Client: The target is a type II restriction-modification system methylation subunit from Gammaproteobacteria, possibly one domain of it: MATIVNTKLGEHRGKKRVWLEGQKLLREGYYPGMKYDLELKDSQVVLRVKEEGKFTISKRERNGRVSPIIDLTVQELATVFDGVEMLRVFIRNGAIVISAHHQQERVIERVNRLISKLENGESLSVCSLFHGGA

The starting nanobody, numbered sequentially along the chain, is: QVQLQESGGGLEQPGGSLRLSCATSGVISSIFGMGWYRQAPGKQRELVATFNSRGRTFYADFVEGRFTISRDNAKNTVYLQMNGLRPEDTAVYYCHAIADDPGLDDAYSYWGQGTQVTVSS

Predicted complex (target, then binder):
């Protein structure tokens, strides 16, 4: 079973950034202090947990509340996700797979939401059908 | 809630061994992971060893294969076997857990009170 997160490809000081945090990481076994490496597969970035990985899962802790953090600002993000605005992240035991969430997929999802509104008897706005242009 | 109680600290000679124990009680099914931290005088608390709910373990680099974290689920106890002790291992050792708080749907750190390990030169 996997947790799916849709998130914006971020930017920090001119570098592309991926920021993952929260209990969803803990539920999938991603614990502060665990180490991981990155792998590039076609148009994906894969995080694999390893005993001697190059990167470390960090945390934010406030008043006892713990939020594990994966914060990536590596060159591989700019190379793999050139021109990408949105990401789809699959979080599963042992690996996190980061992929582009393409505009076509977002348009299909938007159309499906509008079809669902029609099936519930709701009115449609013409603007809603053409908003993204992709 | 998770409650943690450490034991097994004490005074040892360089090269000696100690086994720390951490008994857990409370809502155990909500534990995401457990481990050991240590704090020497004037220093920040630092990770020694940890395991997650899937059984994967991790050790700080300074451990250098000398310590082993383990658990006995039947006794709800986590251990740290410390071999090859050095004077720089002198610190208060804390048992730590990250567990879900059933009432808040949030993850929290839980700490024991600590057990002193002293390695005399």
């Amino acid at each position: 079973m996997a947790t799916i997160v849709n998130t914006k490809l971020g930017e920090h000081r001119g570098k592309k950034r991926v920021w993952l945090e929260g209990q969803k990481l803990l539920r999938e076994g991603y614990y502060p202090g665990m180490k991981y490496d990155l792998e590039l597969k076609d148009s994906q970035v894969v995080l694999r947990v390893k005993e001697e990985g190059k990167f470390t899962i960090s945390k934010r802790e406030r008043n006892g509340r713990v939020s594990p953090i994966i914060d990536l600002t590596v060159q591989e993000l700019a190379t793999v996700f050139d021109g990408v605005e949105m990401l789809r992240v699959f979080i599963r035991n042992g690996a996190i797979v980061i992929s582009a969430h393409h505009q076509q997929e977002r348009v299909i999802e938007r159309v499906n939401r509008l079809i669902s509104k029609l099936e519930n008897g709701e009115s449609l706005s013409v603007c809603s059908l053409f908003h993204g242009g992709a | 809630q998770v409650q943690l109680q450490e034991s097994g600290g004490g005074l040892e000679q360089p090269g000696g061994s100690l086994r720390l124990s951490c008994a857990t009680s409370g809502v155990i099914s909500s534990i995401f992971g457990m481990g050991w931290y240590r704090q020497a005088p004037g220093k920040q608390r630092e990770l020694v060893a940890t395991f997650n709910s899937r059984g994967r373990t991790f050790y700080a680099d300074f451990v250098e294969g000398r310590f082993t974290i383990s658990r006995d689920n039947a006794k709800n106890t986590v251990y740290l076997q410390m071999n090859g002790l050095r004077p720089e291992d002198t610190a208060v050792y804390y048992c730590h857990a990250i567990a879900d708080d059933p009432g808040l749907d949030d993850a929290y750190s839980y700490w024991g009170q600590g057990t002193q390990v002293t390695v005399s030169s």

Consultant: Every structure and change in binding discussed here is predicted rather than measured.

Client: What do Phe32Val, Ile98Gly and Ser109Arg do to the binder?

Consultant: Computed binding drops sharply, and no reliable complex emerges. Originally, binder Phe32 rests against target Gln23, Leu26 and Arg27, while binder Ile98 covers target Leu26, Tyr31, Pro32 and Val66. Shrinking both probably removes nonpolar packing, but arginine also replaces a serine that hydrogen-bonds to target Glu61.

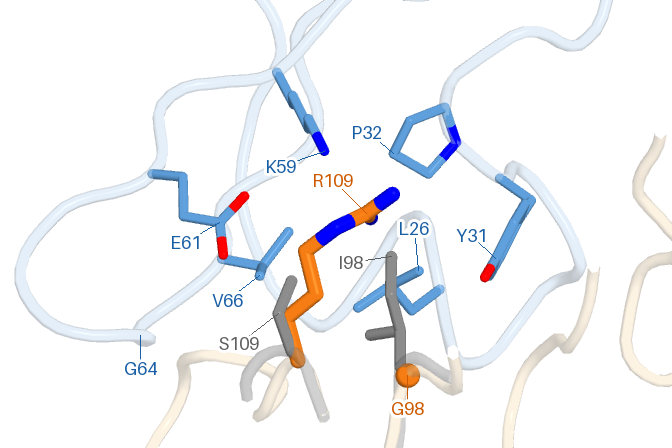
Ser109Arg and Ile98Gly on the earlier pose near target Leu26, Tyr31 and Glu61, with old side chains gray, new ones orange and target residues blue. The close-ups each come from a single predicted structure, whose polar contacts are dashed; some don't hold up in repeat predictions, and the text doesn't count them.

Client: What about Ile98Val with Asp105Lys?

Consultant: This mutant scores far below the starting design and has no dependable pose. Valine may be a carbon too short to fill the hydrophobic patch around target Leu26 and Val66. The charge reversal, at a binder position that only grazes target Gln23, could also contribute.

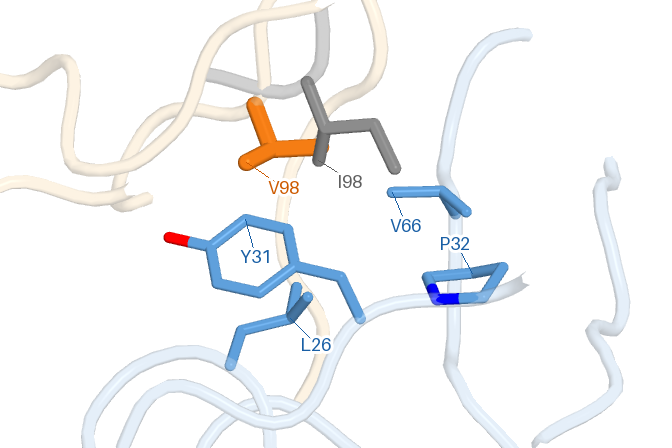
Ile98Val among target Leu26, Tyr31, Pro32 and Val66.

Client: And Gly33Asp with Arg56Gly?

Consultant: Predicted affinity falls steeply, leaving the binder's placement uncertain. Binder Gly33 in CDR1 hydrogen-bonds through its backbone to target Tyr31, where a charged side chain may not fit. Glycine at 56 also removes the side chain that lies against target Val49.

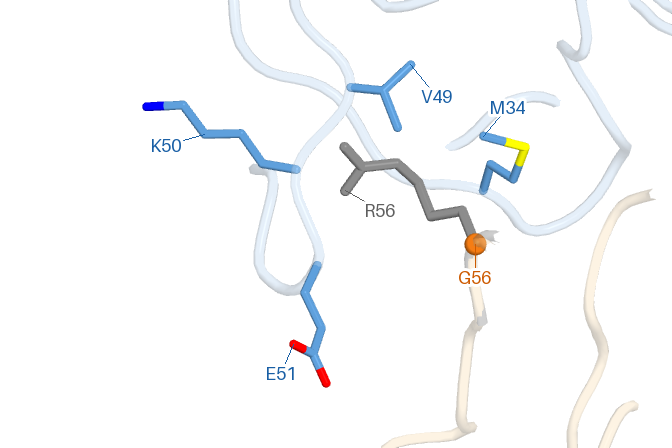
Arg56Gly on the earlier pose, near target Met34 and Val49.

Client: How do Arg56Phe, Asp105Ser and Ser109Tyr fare?

Consultant: They come out far behind in the prediction, without a trustworthy pose. Binder Ser109 bonds to target Glu61 and pairs backbones with target Gly64. A bulky ring might disturb that close approach, though its effect is not isolated.

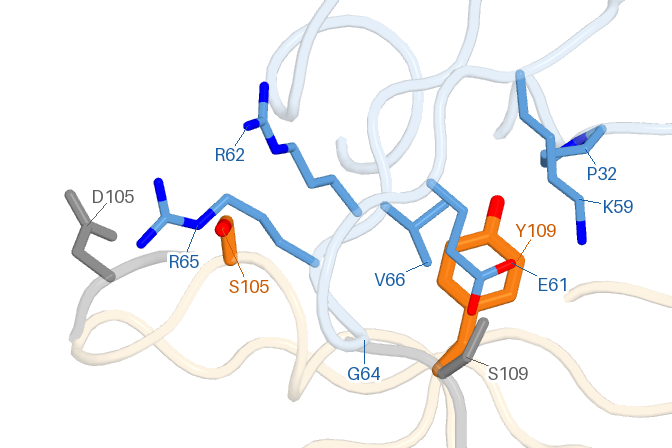
Ser109Tyr and Asp105Ser on the earlier pose, with target Glu61, Gly64 and Arg65.

Client: What happens with Thr50Asn, Leu104Ser and Tyr108Leu?

Consultant: Computed binding goes up, making this the best design so far. In CDR3, Ser104 gains a backbone hydrogen bond to target Gln23, where leucine had no lasting contact. Binder Leu108 still leans on target Arg65 but leaves Gly64, and binder Asn50 touches target Tyr31 more lightly than threonine did.

Elsewhere, binder Asp101 takes over bonds to target Gln23 and Arg65 from binder Asp100 and Asp106, and framework Tyr37 bonds to the backbone of target Pro32. The loop may be settling better, but no single substitution can take the credit. All three carry forward.

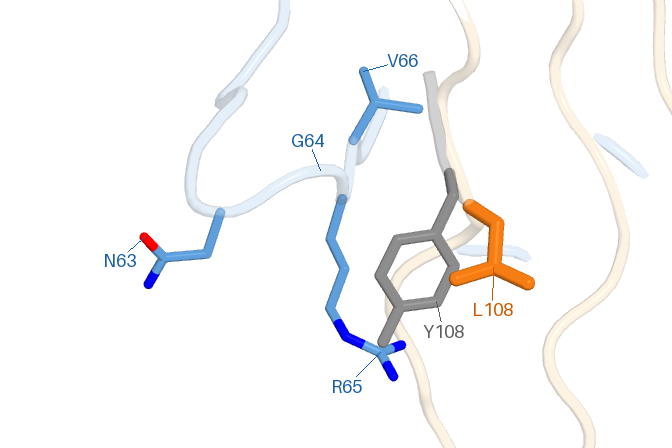
Tyr108Leu beside target Gly64 and Arg65.

Client: From there, what about Gly35Ala, Asn50Leu and His96Gly?

Consultant: Predicted affinity falls, and the binder adopts a different pose. Its Leu50 meets target Val111 and Ile115 instead of Tyr31 and Met34. Binder position 96 loses its faint contact with target Glu61, and position 35 has no steady partner either way. The new hydrophobic contacts thus belong to another arrangement, rather than adding to the old one.

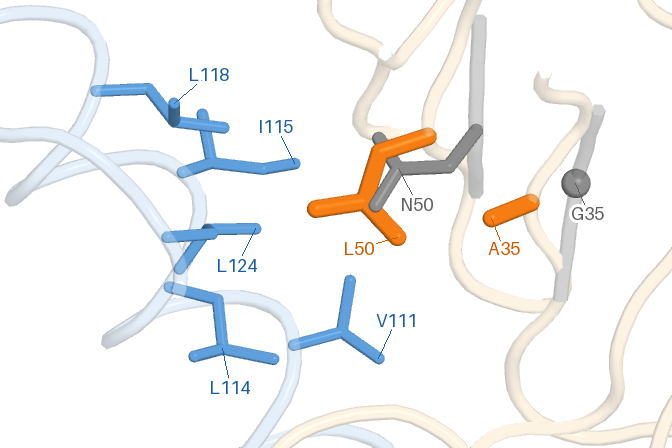
Asn50Leu and Gly35Ala, with the old binder laid onto the new pose near target Val111 and Ile115.

Client: And Asp105Thr with Ser109Asn?

Consultant: The mutant scores far below the best design so far, which the local contacts don't explain. Both positions keep their hydrogen bonds, and threonine even removes a negative charge near target Glu21. The losses lie elsewhere: binder Phe58 leaves target Val49 and Glu51, and binder Trp111 loses its bond to target Glu61.

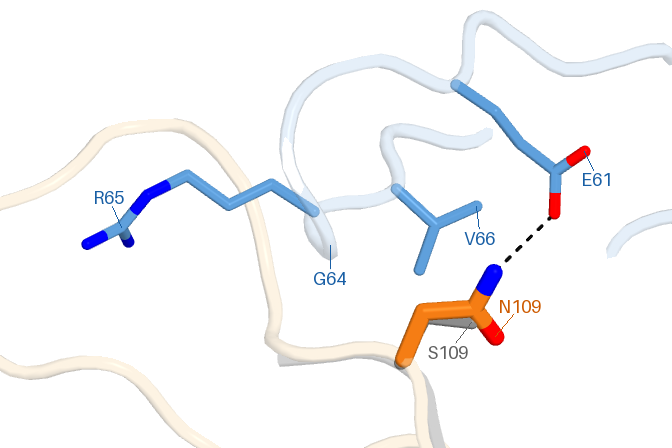
Ser109Asn with target Glu61, Gly64, Arg65 and Val66.

Client: What do Arg56Lys and Ala107Val give?

Consultant: Computed binding goes down heavily, with no convincing complex. Binder Arg56 only skims the target here, whereas binder Ala107 sits against target Gln23 and pairs backbones with target Val66. A branched side chain could prevent that pairing, although the lysine cannot be ruled out.

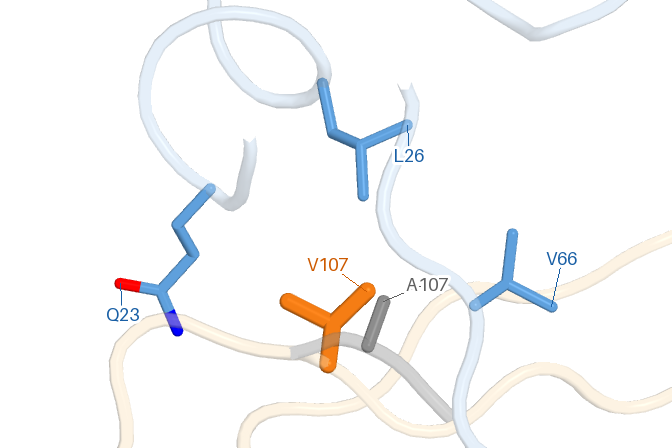
Ala107Val near target Gln23, Leu26 and Val66.

Client: How about Asp105Tyr and Ser109Tyr?

Consultant: They land far behind in the prediction, and the pose is unresolved. Both replaced residues make backbone-to-backbone hydrogen bonds, to target Gln23 and Gly64 respectively. Large rings may be hard to accommodate where the chains run so close.

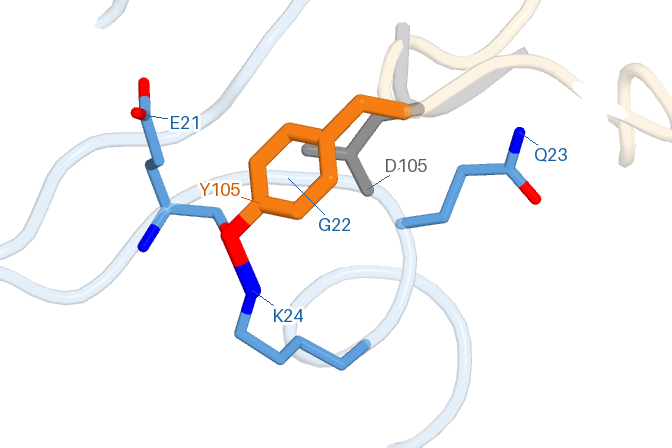
Asp105Tyr beside target Glu21, Gly22, Gln23 and Lys24.

Client: And Phe32Asn with Ala107Tyr?

Consultant: Predicted affinity plunges, and the binder finds no reliable placement. Asparagine probably cannot replace the broad face that phenylalanine offers target Gln23, Leu26 and Arg27. Tyrosine may also crowd the backbone pairing with target Val66.

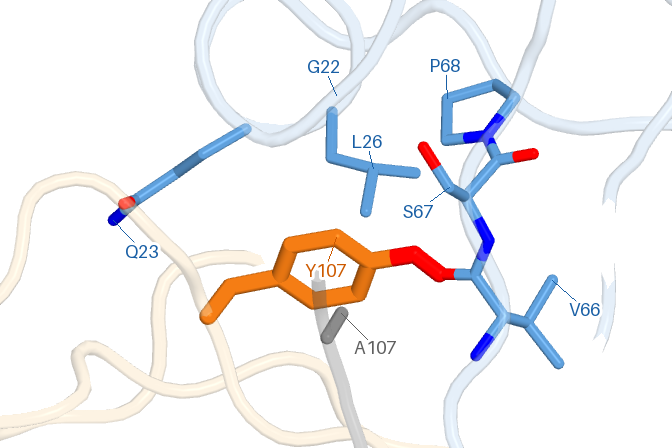
Ala107Tyr near target Gln23, Val66 and Ser67.

Client: What comes of Arg56Ile and Asp100Trp?

Consultant: Computed binding goes down. Tryptophan lies against target Gln23 more fully than aspartate did, while isoleucine only brushes target Asn93. However, hydrogen bonds from binder Tyr37 to target Pro32 and from binder Asp106 to target Gln23 disappear, perhaps outweighing the added packing.

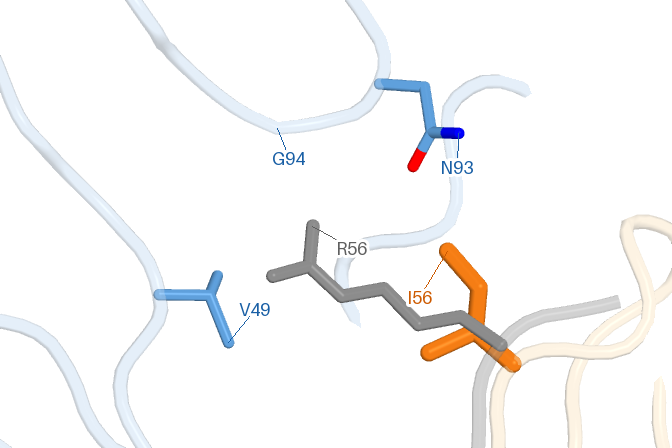
Arg56Ile near target Val49, Asn93 and Gly94.

Client: What about Asn50Phe with His96Phe?

Consultant: This scores far below the best design so far, with no credible pose. Binder Asn50 lightly touches target Tyr31 and Met34, as binder His96 does target Glu61. Light contact need not mean room for a phenyl ring, though the cause remains unclear.

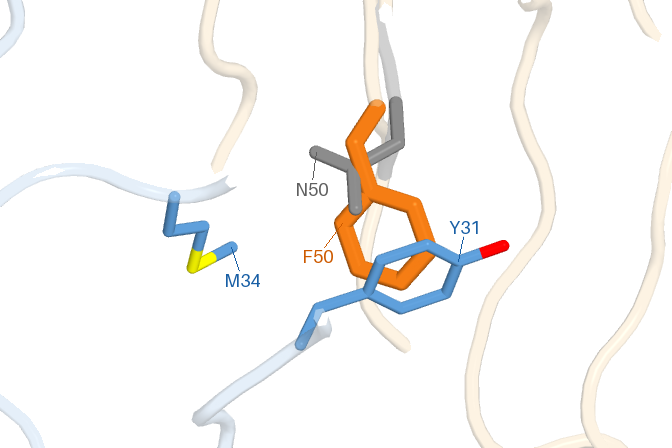
Asn50Phe on the earlier pose, beside target Tyr31 and Met34.

Client: And Asn50Thr, Asp105Asn and Leu108Gly?

Consultant: Predicted affinity falls a long way, and the complex is poorly defined. Threonine at 50 is compatible with the starting pose, so suspicion leans toward CDR3. Glycine removes the side chain resting on target Arg65 and may loosen the loop, while Asn105 alters a residue bonded to target Gln23.

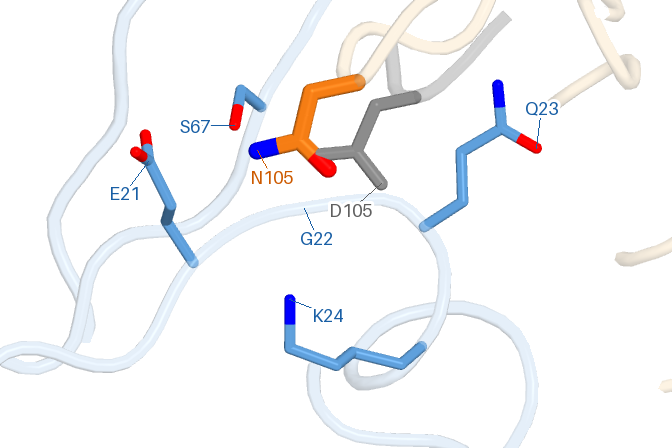
Asp105Asn near target Glu21, Gln23 and Ser67.

Client: How do Asp100Tyr and Ala107Gly fare?

Consultant: They come out ahead in the prediction, and both are kept. Binder Tyr100 packs against target Gln23, while binder Gly107 gives up contact with that residue but stays paired with target Val66. Binder His96 gains a backbone bond to target Tyr31, although binder Ser109 and Trp111 lose their bonds to target Glu61. Tryptophan at 100 makes similar contact in a losing mutant, so a ring there is no guarantee.

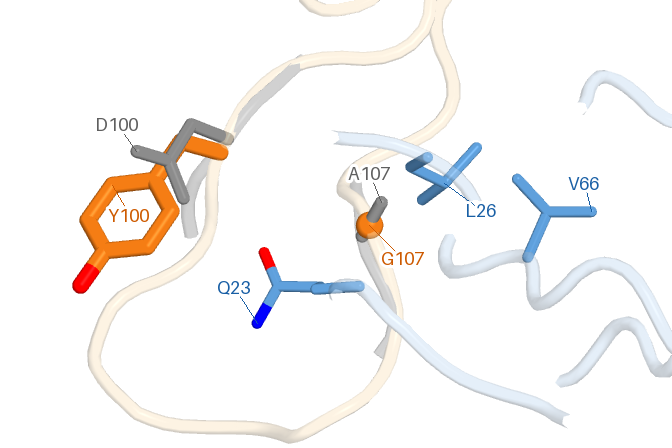
Ala107Gly and Asp100Tyr with target Gln23, Leu26 and Val66.

Client: What do Asn50Met and Arg54Thr do?

Consultant: Computed binding stays about level, so neither is kept. Methionine adds target Met34 to the existing Tyr31 contact, suggesting that a longer, flexible side chain fits. Threonine gives up arginine's salt bridge to target Glu28 but hydrogen-bonds to target Asn93. Gains and losses may cancel.

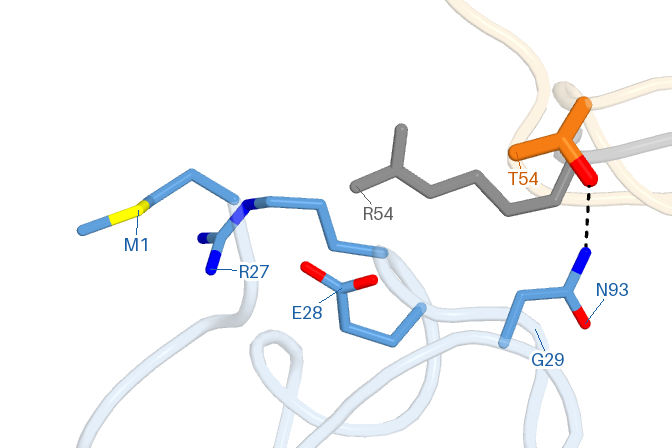
Arg54Thr near target Met1, Glu28 and Asn93.

Client: And Phe58Trp with Asp106Glu?

Consultant: Predicted affinity rises, and both carry forward. In CDR2, Trp58 keeps the packing against target Met34, Lys35 and Glu51 and adds a hydrogen bond to the backbone of target Lys50, plausibly through its ring NH. Binder Glu106 retains the salt bridge to target Arg60 and gains a backbone bond to target Gln23. Binder Ser109 also regains its bond to target Glu61. Either substitution could be responsible.

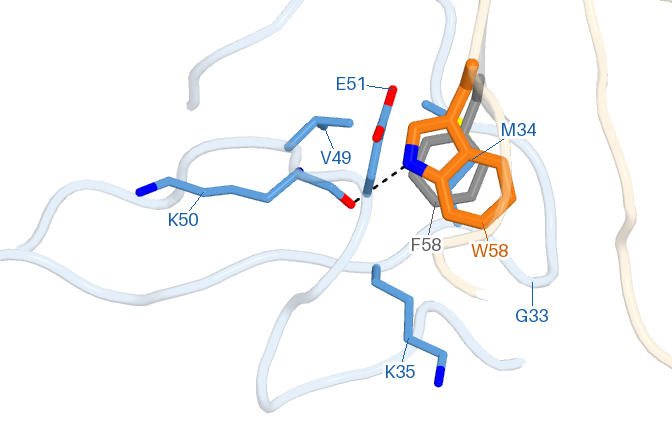
Phe58Trp among target Met34, Lys35, Lys50 and Glu51.

Client: Which design is best overall?

Consultant: The one combining Thr50Asn, Phe58Trp, Asp100Tyr, Leu104Ser, Asp106Glu, Ala107Gly and Tyr108Leu. Its computed binding is far above the start, with a confidently modelled interface. Its sequence is: QVQLQESGGGLEQPGGSLRLSCATSGVISSIFGMGWYRQAPGKQRELVANFNSRGRTWYADFVEGRFTISRDNAKNTVYLQMNGLRPEDTAVYYCHAIAYDPGSDEGLSYWGQGTQVTVSS

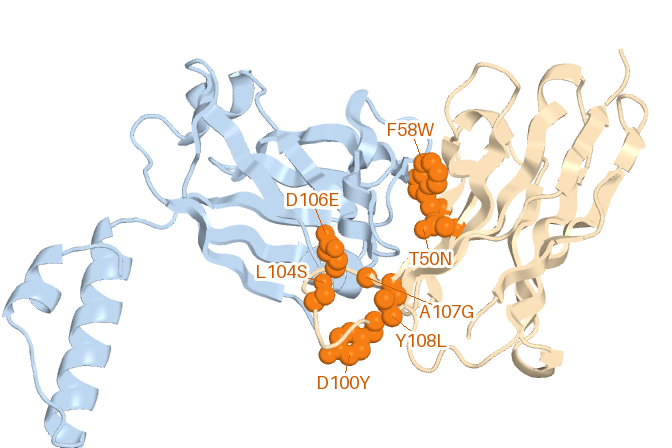
The whole final complex, with the target pale blue, the binder pale orange and side chains that differ from the start as orange spheres.

Client: What does this target want from a binder?

Consultant: The predictions favor hydrophobic cover around target Leu26 and Tyr31, supplied by binder Phe32 and Ile98, and an aromatic at binder 58 against target Met34 and Lys35. They also favor a CDR3 that hydrogen-bonds through its backbone to target Gln23, Gly64 and Val66. That goes with small residues at binder 107 and 109, a side chain at 108 to rest on target Arg65, and acids at binder 101 and 106 facing target Arg65 and Arg60.

In the binder, they argue against shrinking 32 or 98, enlarging 107 or 109, and replacing Asp105, even though its charge can sit near target Glu21. Every mutant combines substitutions, so these preferences for individual positions remain inferences.